Redesigning a minibinder against a Nisaea methyltransferase

Our target was a class I SAM-dependent methyltransferase from Nisaea. The site was an exposed strand on its surface, together with the helices and loops beside it.

Here is the target sequence: MHSYSRSNPSPRYLELLALYKTMHAEGFVRDTGNGEVRVAAAEAYPGQQILNHLPRVRELVQKHEAETVLDYGCGKGLQYRSVQLRDKNGKTGSVQDYWGVSEIRLYDPGVPDFSELPAMQSDGVICTDVLEHIPESDLLWVVEELYSQARKFVYAAVACYPAQALLPTGENAHETVRPPSWWRELFSVVGRYHPQVAVFVDCETK

And here is the 71-residue minibinder we began with: MIKIETKKELLDFAVKIADEYIDNRESDKIVVKFERDGKKYKLELVYLDSGKDDLIIIKIYSDDGELLKLL

Here is the predicted structure of the unmutated complex.
């Protein structure tokens, strides 16, 4: 058994983390299929992917009466500090206001301000567009970490297709491309050890 | 150029544009330029069809494309 862990991540995990930090600091290239497009550092990983999941997370927060949420892999976190929402009824507020939570906690190992995993559990843990960047060798301990940080629920959204983003090496930014059934089995295996935590895995296919 | 001086002025401006946009939208994104303290900015509004709640996502960028903290 050659298991990697938080304290002993794989060499590939560490390599990818360093490349991810570079993409945050310097930007990256997207291969659109019709040519390459440069994404500037200021536009790299602002946190915008969670914006596609706002109503789903709100439903989970309400269903589970969550007061705290951890955004695992939050990027620069600008989705919470630099975005206002306005609904059709004229209500304006932050993402936090819309979800109705008392605290949103932020973690991203590639972002200095958010590089410390919270010491305490959160009621919900959300992890969107992160896991496809993790090597298969590390996914068990990363998914275990999601569960262990959660008191009530985990919400994951996973892209099951290659990225347009390229690593500085020219490699595809999505390290692990697997079908939905593979991801759901991974969560199921880990989830057996966390029966108190509800899990919702949103597998995106193209 | 539209000049904005206060946080309240900017929010009121963004809300007005959002309300006009939701009713008259022809795309899922619009950009409106404005000026504050002699600097140029972009107000970006993005429509999200959630099925139940139509949301307008309101973002502010510097002219150089940096997403700015909430005012």
């Amino acid at each position: 058994m050659h298991s990697y862990s938080r304290s002993n991540p794989s060499p590939r995990y560490l390599e990818l983390l360093a490349l991810y930090k570079t993409m945050h600091a310097e930007g990256f290239v997207r291969d659109t299929g019709n040519g390459e497009v440069r994404v500037a550092a200021a536009e790299a990983y602002p946190g915008q992917q969670i914006l596609n999941h706002l109503p789903r997370v709100r439903e989970l927060v309400q269903k589970h009466e969550a007061e705290t949420v951890l955004d695992y892999g939050c990027g620069k976190g600008l989705q919470y500090r630099s975005v206002q929402l306005r609904d059709k009824n004229g209500k304006t507020g932050s993402v936090q206001d819309y979800w109705g939570v008392s605290e949103i906690r932020l973690y991203d190992p590639g972002v200095p301000d958010f590089s410390e995993l919270p010491a305490m559990q959160s009621d919900g843990v959300i992890c969107t567009d992160v896991l496809e960047h993790i090597p298969e060798s590390d996914l068990l301990w990363v998914v275990e970490e999601l569960y262990s940080q959660a008191r009530k629920f985990v919400y994951a959204a996973v892209a099951c297709y290659p990225a347009q983003a390229l690593l500085p090496t020219g490699e595809n930014a999505h390290e692990t491309v697997r079908p939905p059934s593979w991801w759901r089995e991974l969560f199921s295996v880990v989830g057996r050890y966390h029966p108190q935590v509800a899990v919702f895995v949103d597998c995106e296919t193209k | 150029m539209i000049k904005i001086e206060t946080k309240k002025e900017l929010l009121d401006f963004a809300v007005k544009i959002a309300d006009e946009y939701i009713d008259n939208r022809e795309s899922d994104k619009i950009v409106v330029k404005f000026e504050r303290d002699g600097k140029k900015y972009k107000l970006e509004l993005v429509y999200l069809d959630s099925g139940k709640d139509d949301l307008i996502i309101i973002k502010i960028y510097s002219d150089d494309g940096e997403l700015l903290k909430l005012l």

At the start, the binder's third strand paired with the target's strand, binder I56 and I58 forming backbone hydrogen bonds with target R86 and Q84. Binder L55 and I57 lay against a largely hydrophobic patch that included target L51, L54, L85 and Y98. From the binder's helix, V15 and D19 reached target R86, while binder L67, in a loop, rested on target L78 and S82.

Every structure and binding effect we will discuss was predicted by computer, and none was measured. A script made each variant from the best design so far, which I'll call the baseline, and changes were kept only when the variant outperformed it.

1. We begin with V15A, I56Y and L67Y, which together underperformed the starting design in silico. Alanine lost the valine's contact with target R86, although binder Y56 now lay against that arginine, and Y67 met the same partners as the leucine. Binder K52 also lost its hydrogen bond to target K88. The added aromatic contact apparently did not make up for the losses.

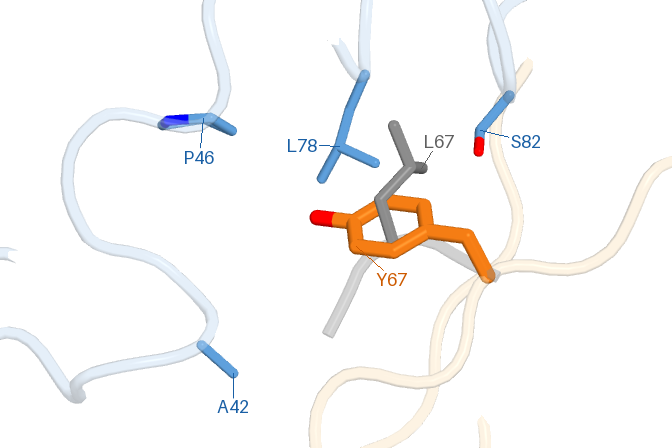
L67Y near target A42, P46, L78 and S82, with the old binder laid onto the new pose, the old side chain gray, the new one orange and target residues blue. These views use one predicted model apiece and draw its polar contacts as dashes; the text follows the consensus of the predictions, so the two can differ.

2. K59E, L67V and L70E came out about level with the baseline in silico. Despite the reversed charge, binder E59 still hydrogen-bonded to target Q48, which makes sense because a glutamine amide can both donate and accept. Valine only grazed target S82, and as binder position 70 left target Q84, neighboring L71 took its place, perhaps compensating.

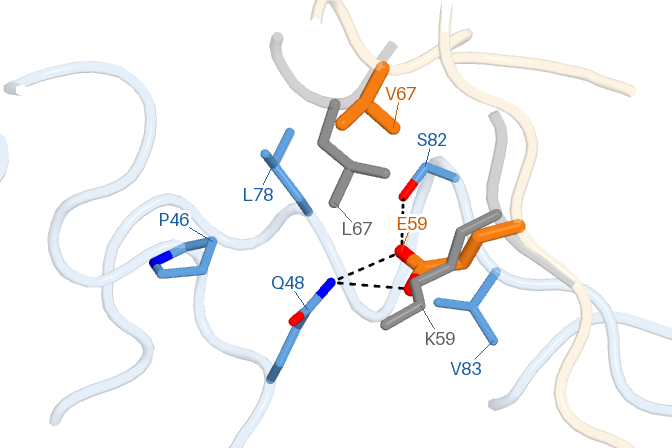
K59E and L67V beside target Q48, L78, S82 and V83.

3. The pair I58V and E66R was computed to be unfavorable. Valine kept the backbone bond and packing with target Q84, and arginine drew closer to target A42, so the local contacts offer little explanation. Farther along, binder D54 lost its backbone bond to target K88, which may have loosened the end of the strand pairing.

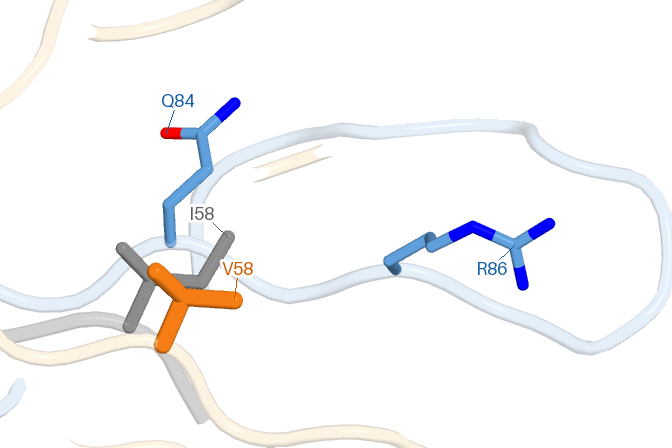
I58V with target Q84 and R86.

4. With D54P, I56F and L70E, the binder underperformed badly in silico. No reliable bound arrangement emerged, so we have only the old contacts to reason from. Binder D54 and I56 had bonded to the backbone of target K88 and R86. Proline lacks an amide hydrogen and restricts the backbone, making it a plausible suspect, but it was not tested alone.

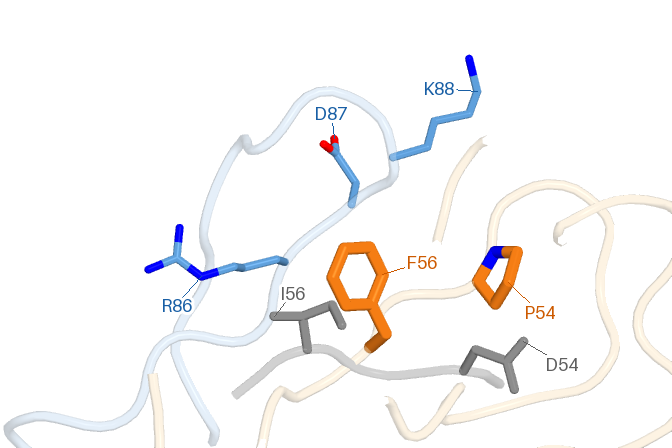
I56F and D54P alongside target R86, D87 and K88.

5. L11V with L55H was computed to be strongly unfavorable, and again the binder could not be placed with confidence. Binder L11 had made no lasting target contact, whereas L55 had nestled against target L54, D87 and Y98. A polar histidine probably suited that patch poorly, though an effect of L11V on the binder's own fold remains possible.

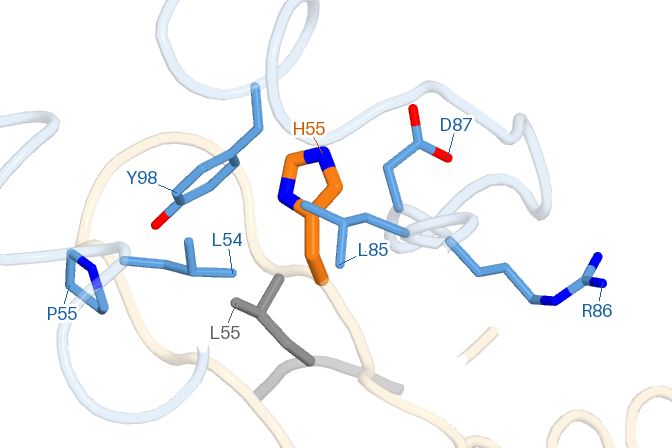
L55H among target L54, P55, L85, D87 and Y98.

6. Next came I22M, L48I and D53N, which outperformed the baseline in silico. Methionine brought the binder's helix into light contact with target R86, D87 and K88, and isoleucine stayed on target P55. Asparagine gave up a salt bridge with target R58 and a hydrogen bond to target Y98, settling against P55 instead. Binder A18, D54 and L55 gained packing along the target strand and its adjoining loop, which may have outweighed those polar losses. This became the baseline.

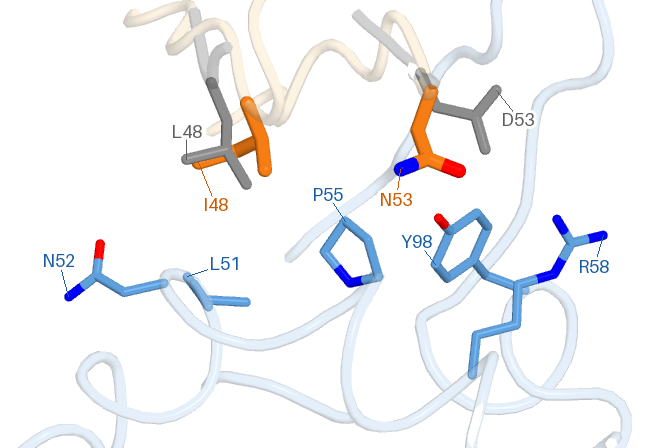
D53N and L48I near target L51, P55, R58 and Y98.

7. The combination of V15L, K59M and Y61F was computed to be favorable. Leucine sat firmly against target R86, which valine had only brushed in the baseline. Binder positions 59 and 61 both surrendered hydrogen bonds to target Q48, while binder M22 gained contact with target D87. Exposed hydrogen bonds compete with water, so exchanging them for packing may have been a good trade. All three changes were carried forward.

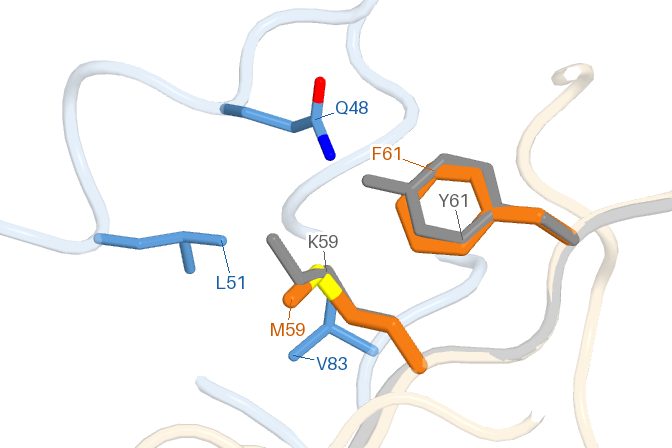
K59M and Y61F with target Q48, L51 and V83.

8. L15A, M59S and E66P underperformed by a wide margin in silico. Alanine still reached target R86, but serine lost the methionine's light contact with target Q48 and L51. Binder position 66 moved from target A42 to L78, while binder L67 came off target L78 and S82. Proline may have reshaped that loop, although the two shortened side chains could share the blame.

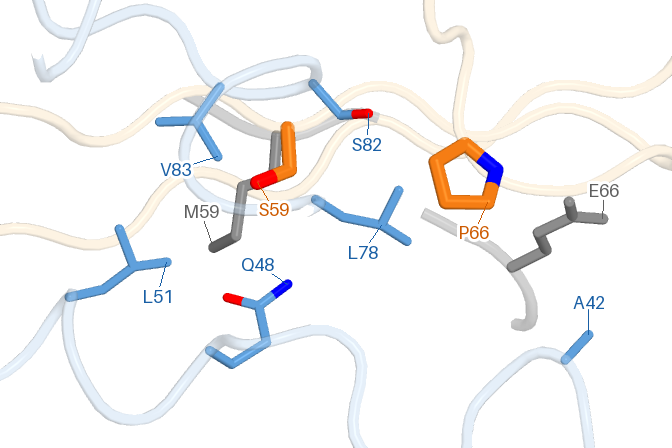
M59S and E66P amid target A42, Q48, L51, L78, S82 and V83.

9. When M59F was paired with L67Q, the result was computed to be unfavorable. Phenylalanine pressed more closely on target L51 and V83 than methionine had, and glutamine kept the leucine's partners while adding a hydrogen bond to the backbone of target S82. The contacts looked richer, then, and do not explain the outcome.

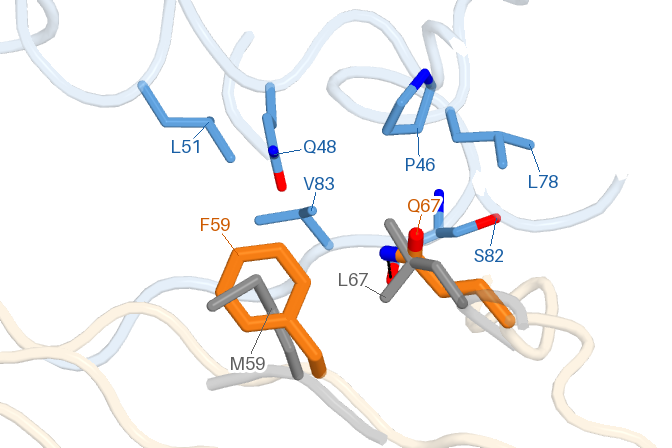
L67Q and M59F near target Q48, L51, L78, S82 and V83.

10. The variant carrying D19N and F61L greatly underperformed in silico. Neutral asparagine reduced the salt bridge with target R86 to a hydrogen bond, and leucine lost a faint contact with target Q48. Binder L15 and M22 also lost their packing on target R86, D87 and K88. That suggests the charge helped hold the helix in place, though the two changes were not separated.

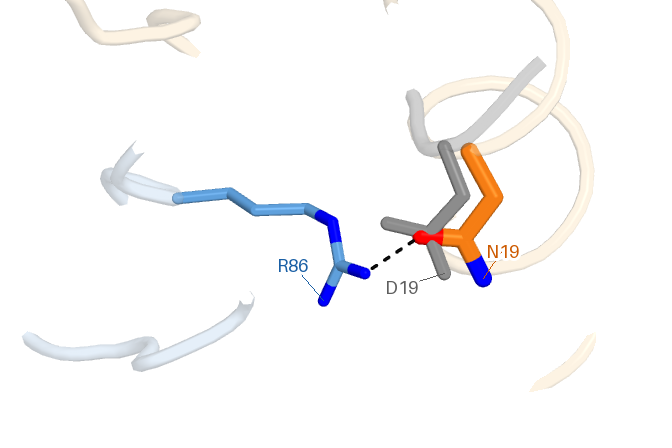
D19N beside target R86.

11. Together, I58L, E66D and L67A were computed to be unfavorable. Leucine preserved the backbone bond and packing with target Q84. The shorter aspartate, however, no longer reached target A42, and alanine kept target L78 but lost S82. Thinner contact from this binder loop is one possible cause.

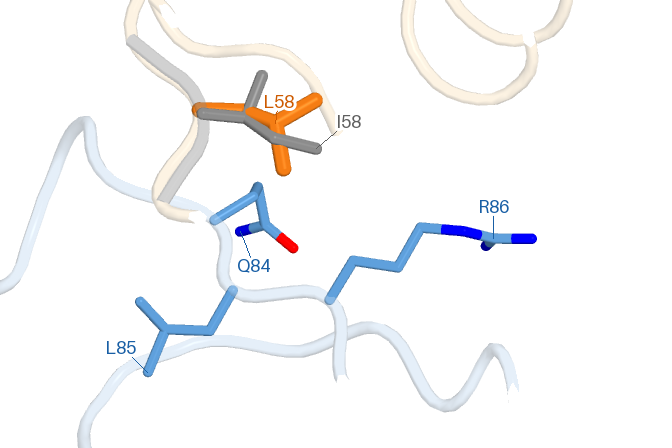
I58L alongside target Q84, L85 and R86.

12. Now take K52R and L55M, which underperformed severely in silico. Arginine lost the lysine's slight contact with target K88. Methionine stayed on the hydrophobic patch but exchanged target D87 for P55. These small shifts hardly account for so large a drop, though branched leucine may have fitted better than a flexible chain.

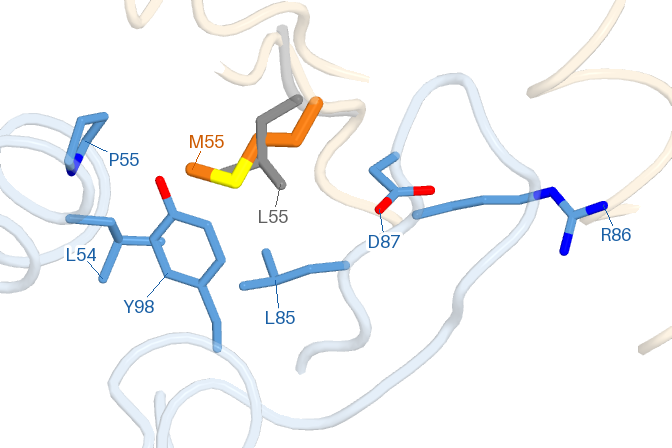
L55M among target L54, P55, L85, D87 and Y98.

13. A18Q, K52G and M59L were computed to be highly unfavorable, and gave no trustworthy model of the complex. The original residues had made only glancing contacts: A18 with target R86, K52 with target K88, and M59 around target L51. Those contacts cannot tell us which change mattered.

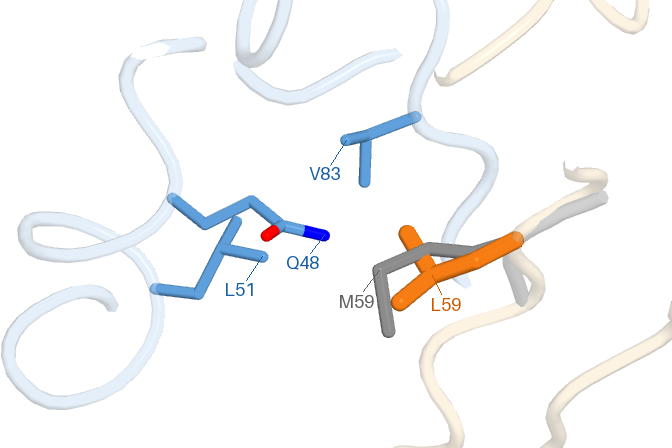
M59L with target Q48, L51 and V83.

14. With D49P and I57A, the binder outperformed the baseline in silico. Proline made a light new contact with target P55, while alanine kept target L51 but let go of L54 and L85, as did binder L55. Meanwhile binder I48 reached target L51, and binder N53 hydrogen-bonded to target D87. A smaller side chain, a stiffer loop or both may have let the binder settle differently. Both changes joined the baseline.

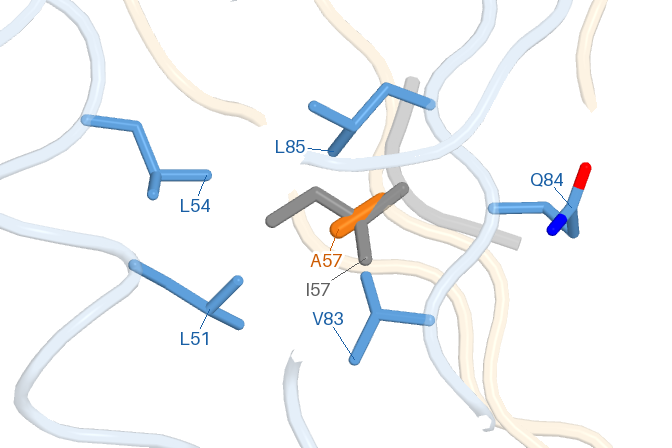
I57A near target L51, L54, V83 and L85.

15. I56Q plus L67V was computed to be very unfavorable. Glutamine kept the backbone bond to target R86 and also lay against that residue, while valine held target S82 but lost L78. Binder M22 and I58 lost packing on target D87 and Q84, respectively. Since L67V had appeared in the neutral variant 2, I56Q is the likelier cause, though the surrounding sequence differed.

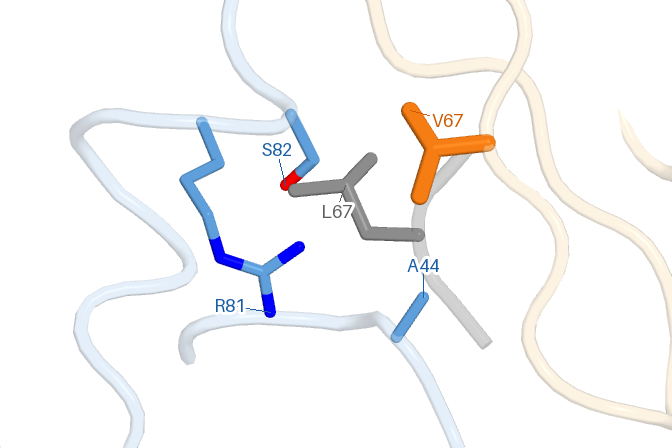
L67V near target A44, R81 and S82, with the old binder laid onto the new pose.

16. I56E, F61M and K69Y underperformed heavily in silico. Glutamate formed a new salt bridge with target R86, methionine grazed target L78 instead of Q48, and tyrosine rested on target Q84. But binder L15 and M22 lost their hold on target R86, D87 and K88. Engaging the arginine from the strand may have come at the helix's expense.

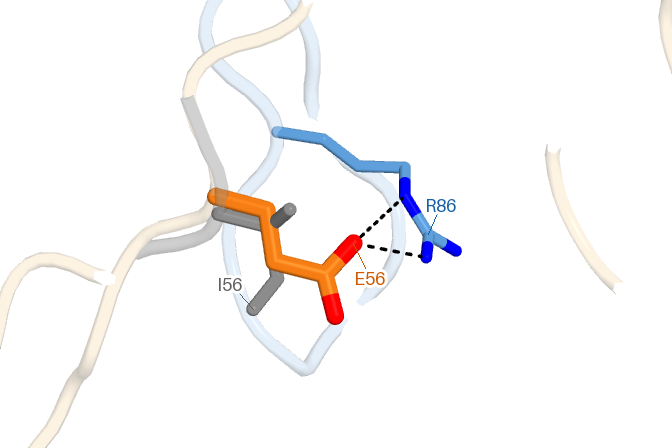
I56E beside target R86.

17. The set L55Y, G65P and L67I was computed to be unfavorable. Tyrosine added target L85 and R86 to the leucine's contacts, proline stayed clear of the target as glycine had, and isoleucine lost target L78 and S82. The whole binder shifted, and its M22 left target D87 and K88, possibly to accommodate the larger ring.

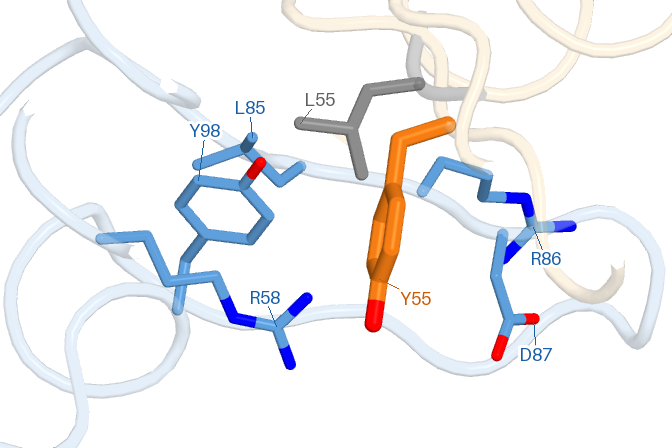
L55Y among target R58, L85, R86, D87 and Y98.

So the best design was variant 14, which carried V15L, I22M, L48I, D49P, D53N, I57A, K59M and Y61F. It far outperformed the starting design in silico, and its interface was predicted with confidence.

Here is its sequence: MIKIETKKELLDFALKIADEYMDNRESDKIVVKFERDGKKYKLELVYIPSGKNDLIAIMIFSDDGELLKLL

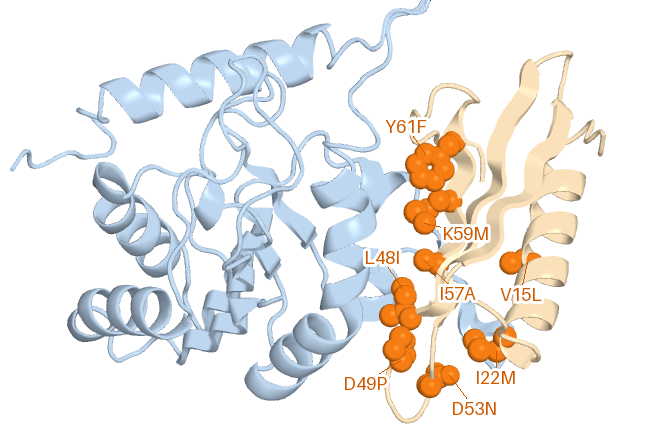
The final complex, with the target pale blue, the binder pale orange and side chains that differ from the start as orange spheres.

What, then, does this target want? Because changes always came in groups, the lessons for single positions are inferences. The predictions favored a binder strand paired with the backbone of target Q84 and R86, with isoleucine, a good strand former, at binder positions 56 and 58. Toward the hydrophobic patch, they favored fit over bulk: leucine at binder position 55, isoleucine at 48, a small alanine at 57 together with proline at 49, and methionine at 59. On the binder's helix, they favored an acidic D19 against target R86, flanked by nonpolar L15 and M22. In the loops, binder N53 offered an amide to target D87, and binder L67 covered target L78 and S82.

As for what to avoid, every variant that replaced binder L55, I56 or I58 underperformed in silico, as did those with proline at 54 or no charge at 19, and none that replaced L67 improved. The predictions tolerated losing polar contacts with target Q48 and R58, and favored designs that kept the strands paired and the binder's helix seated against target R86, D87 and K88.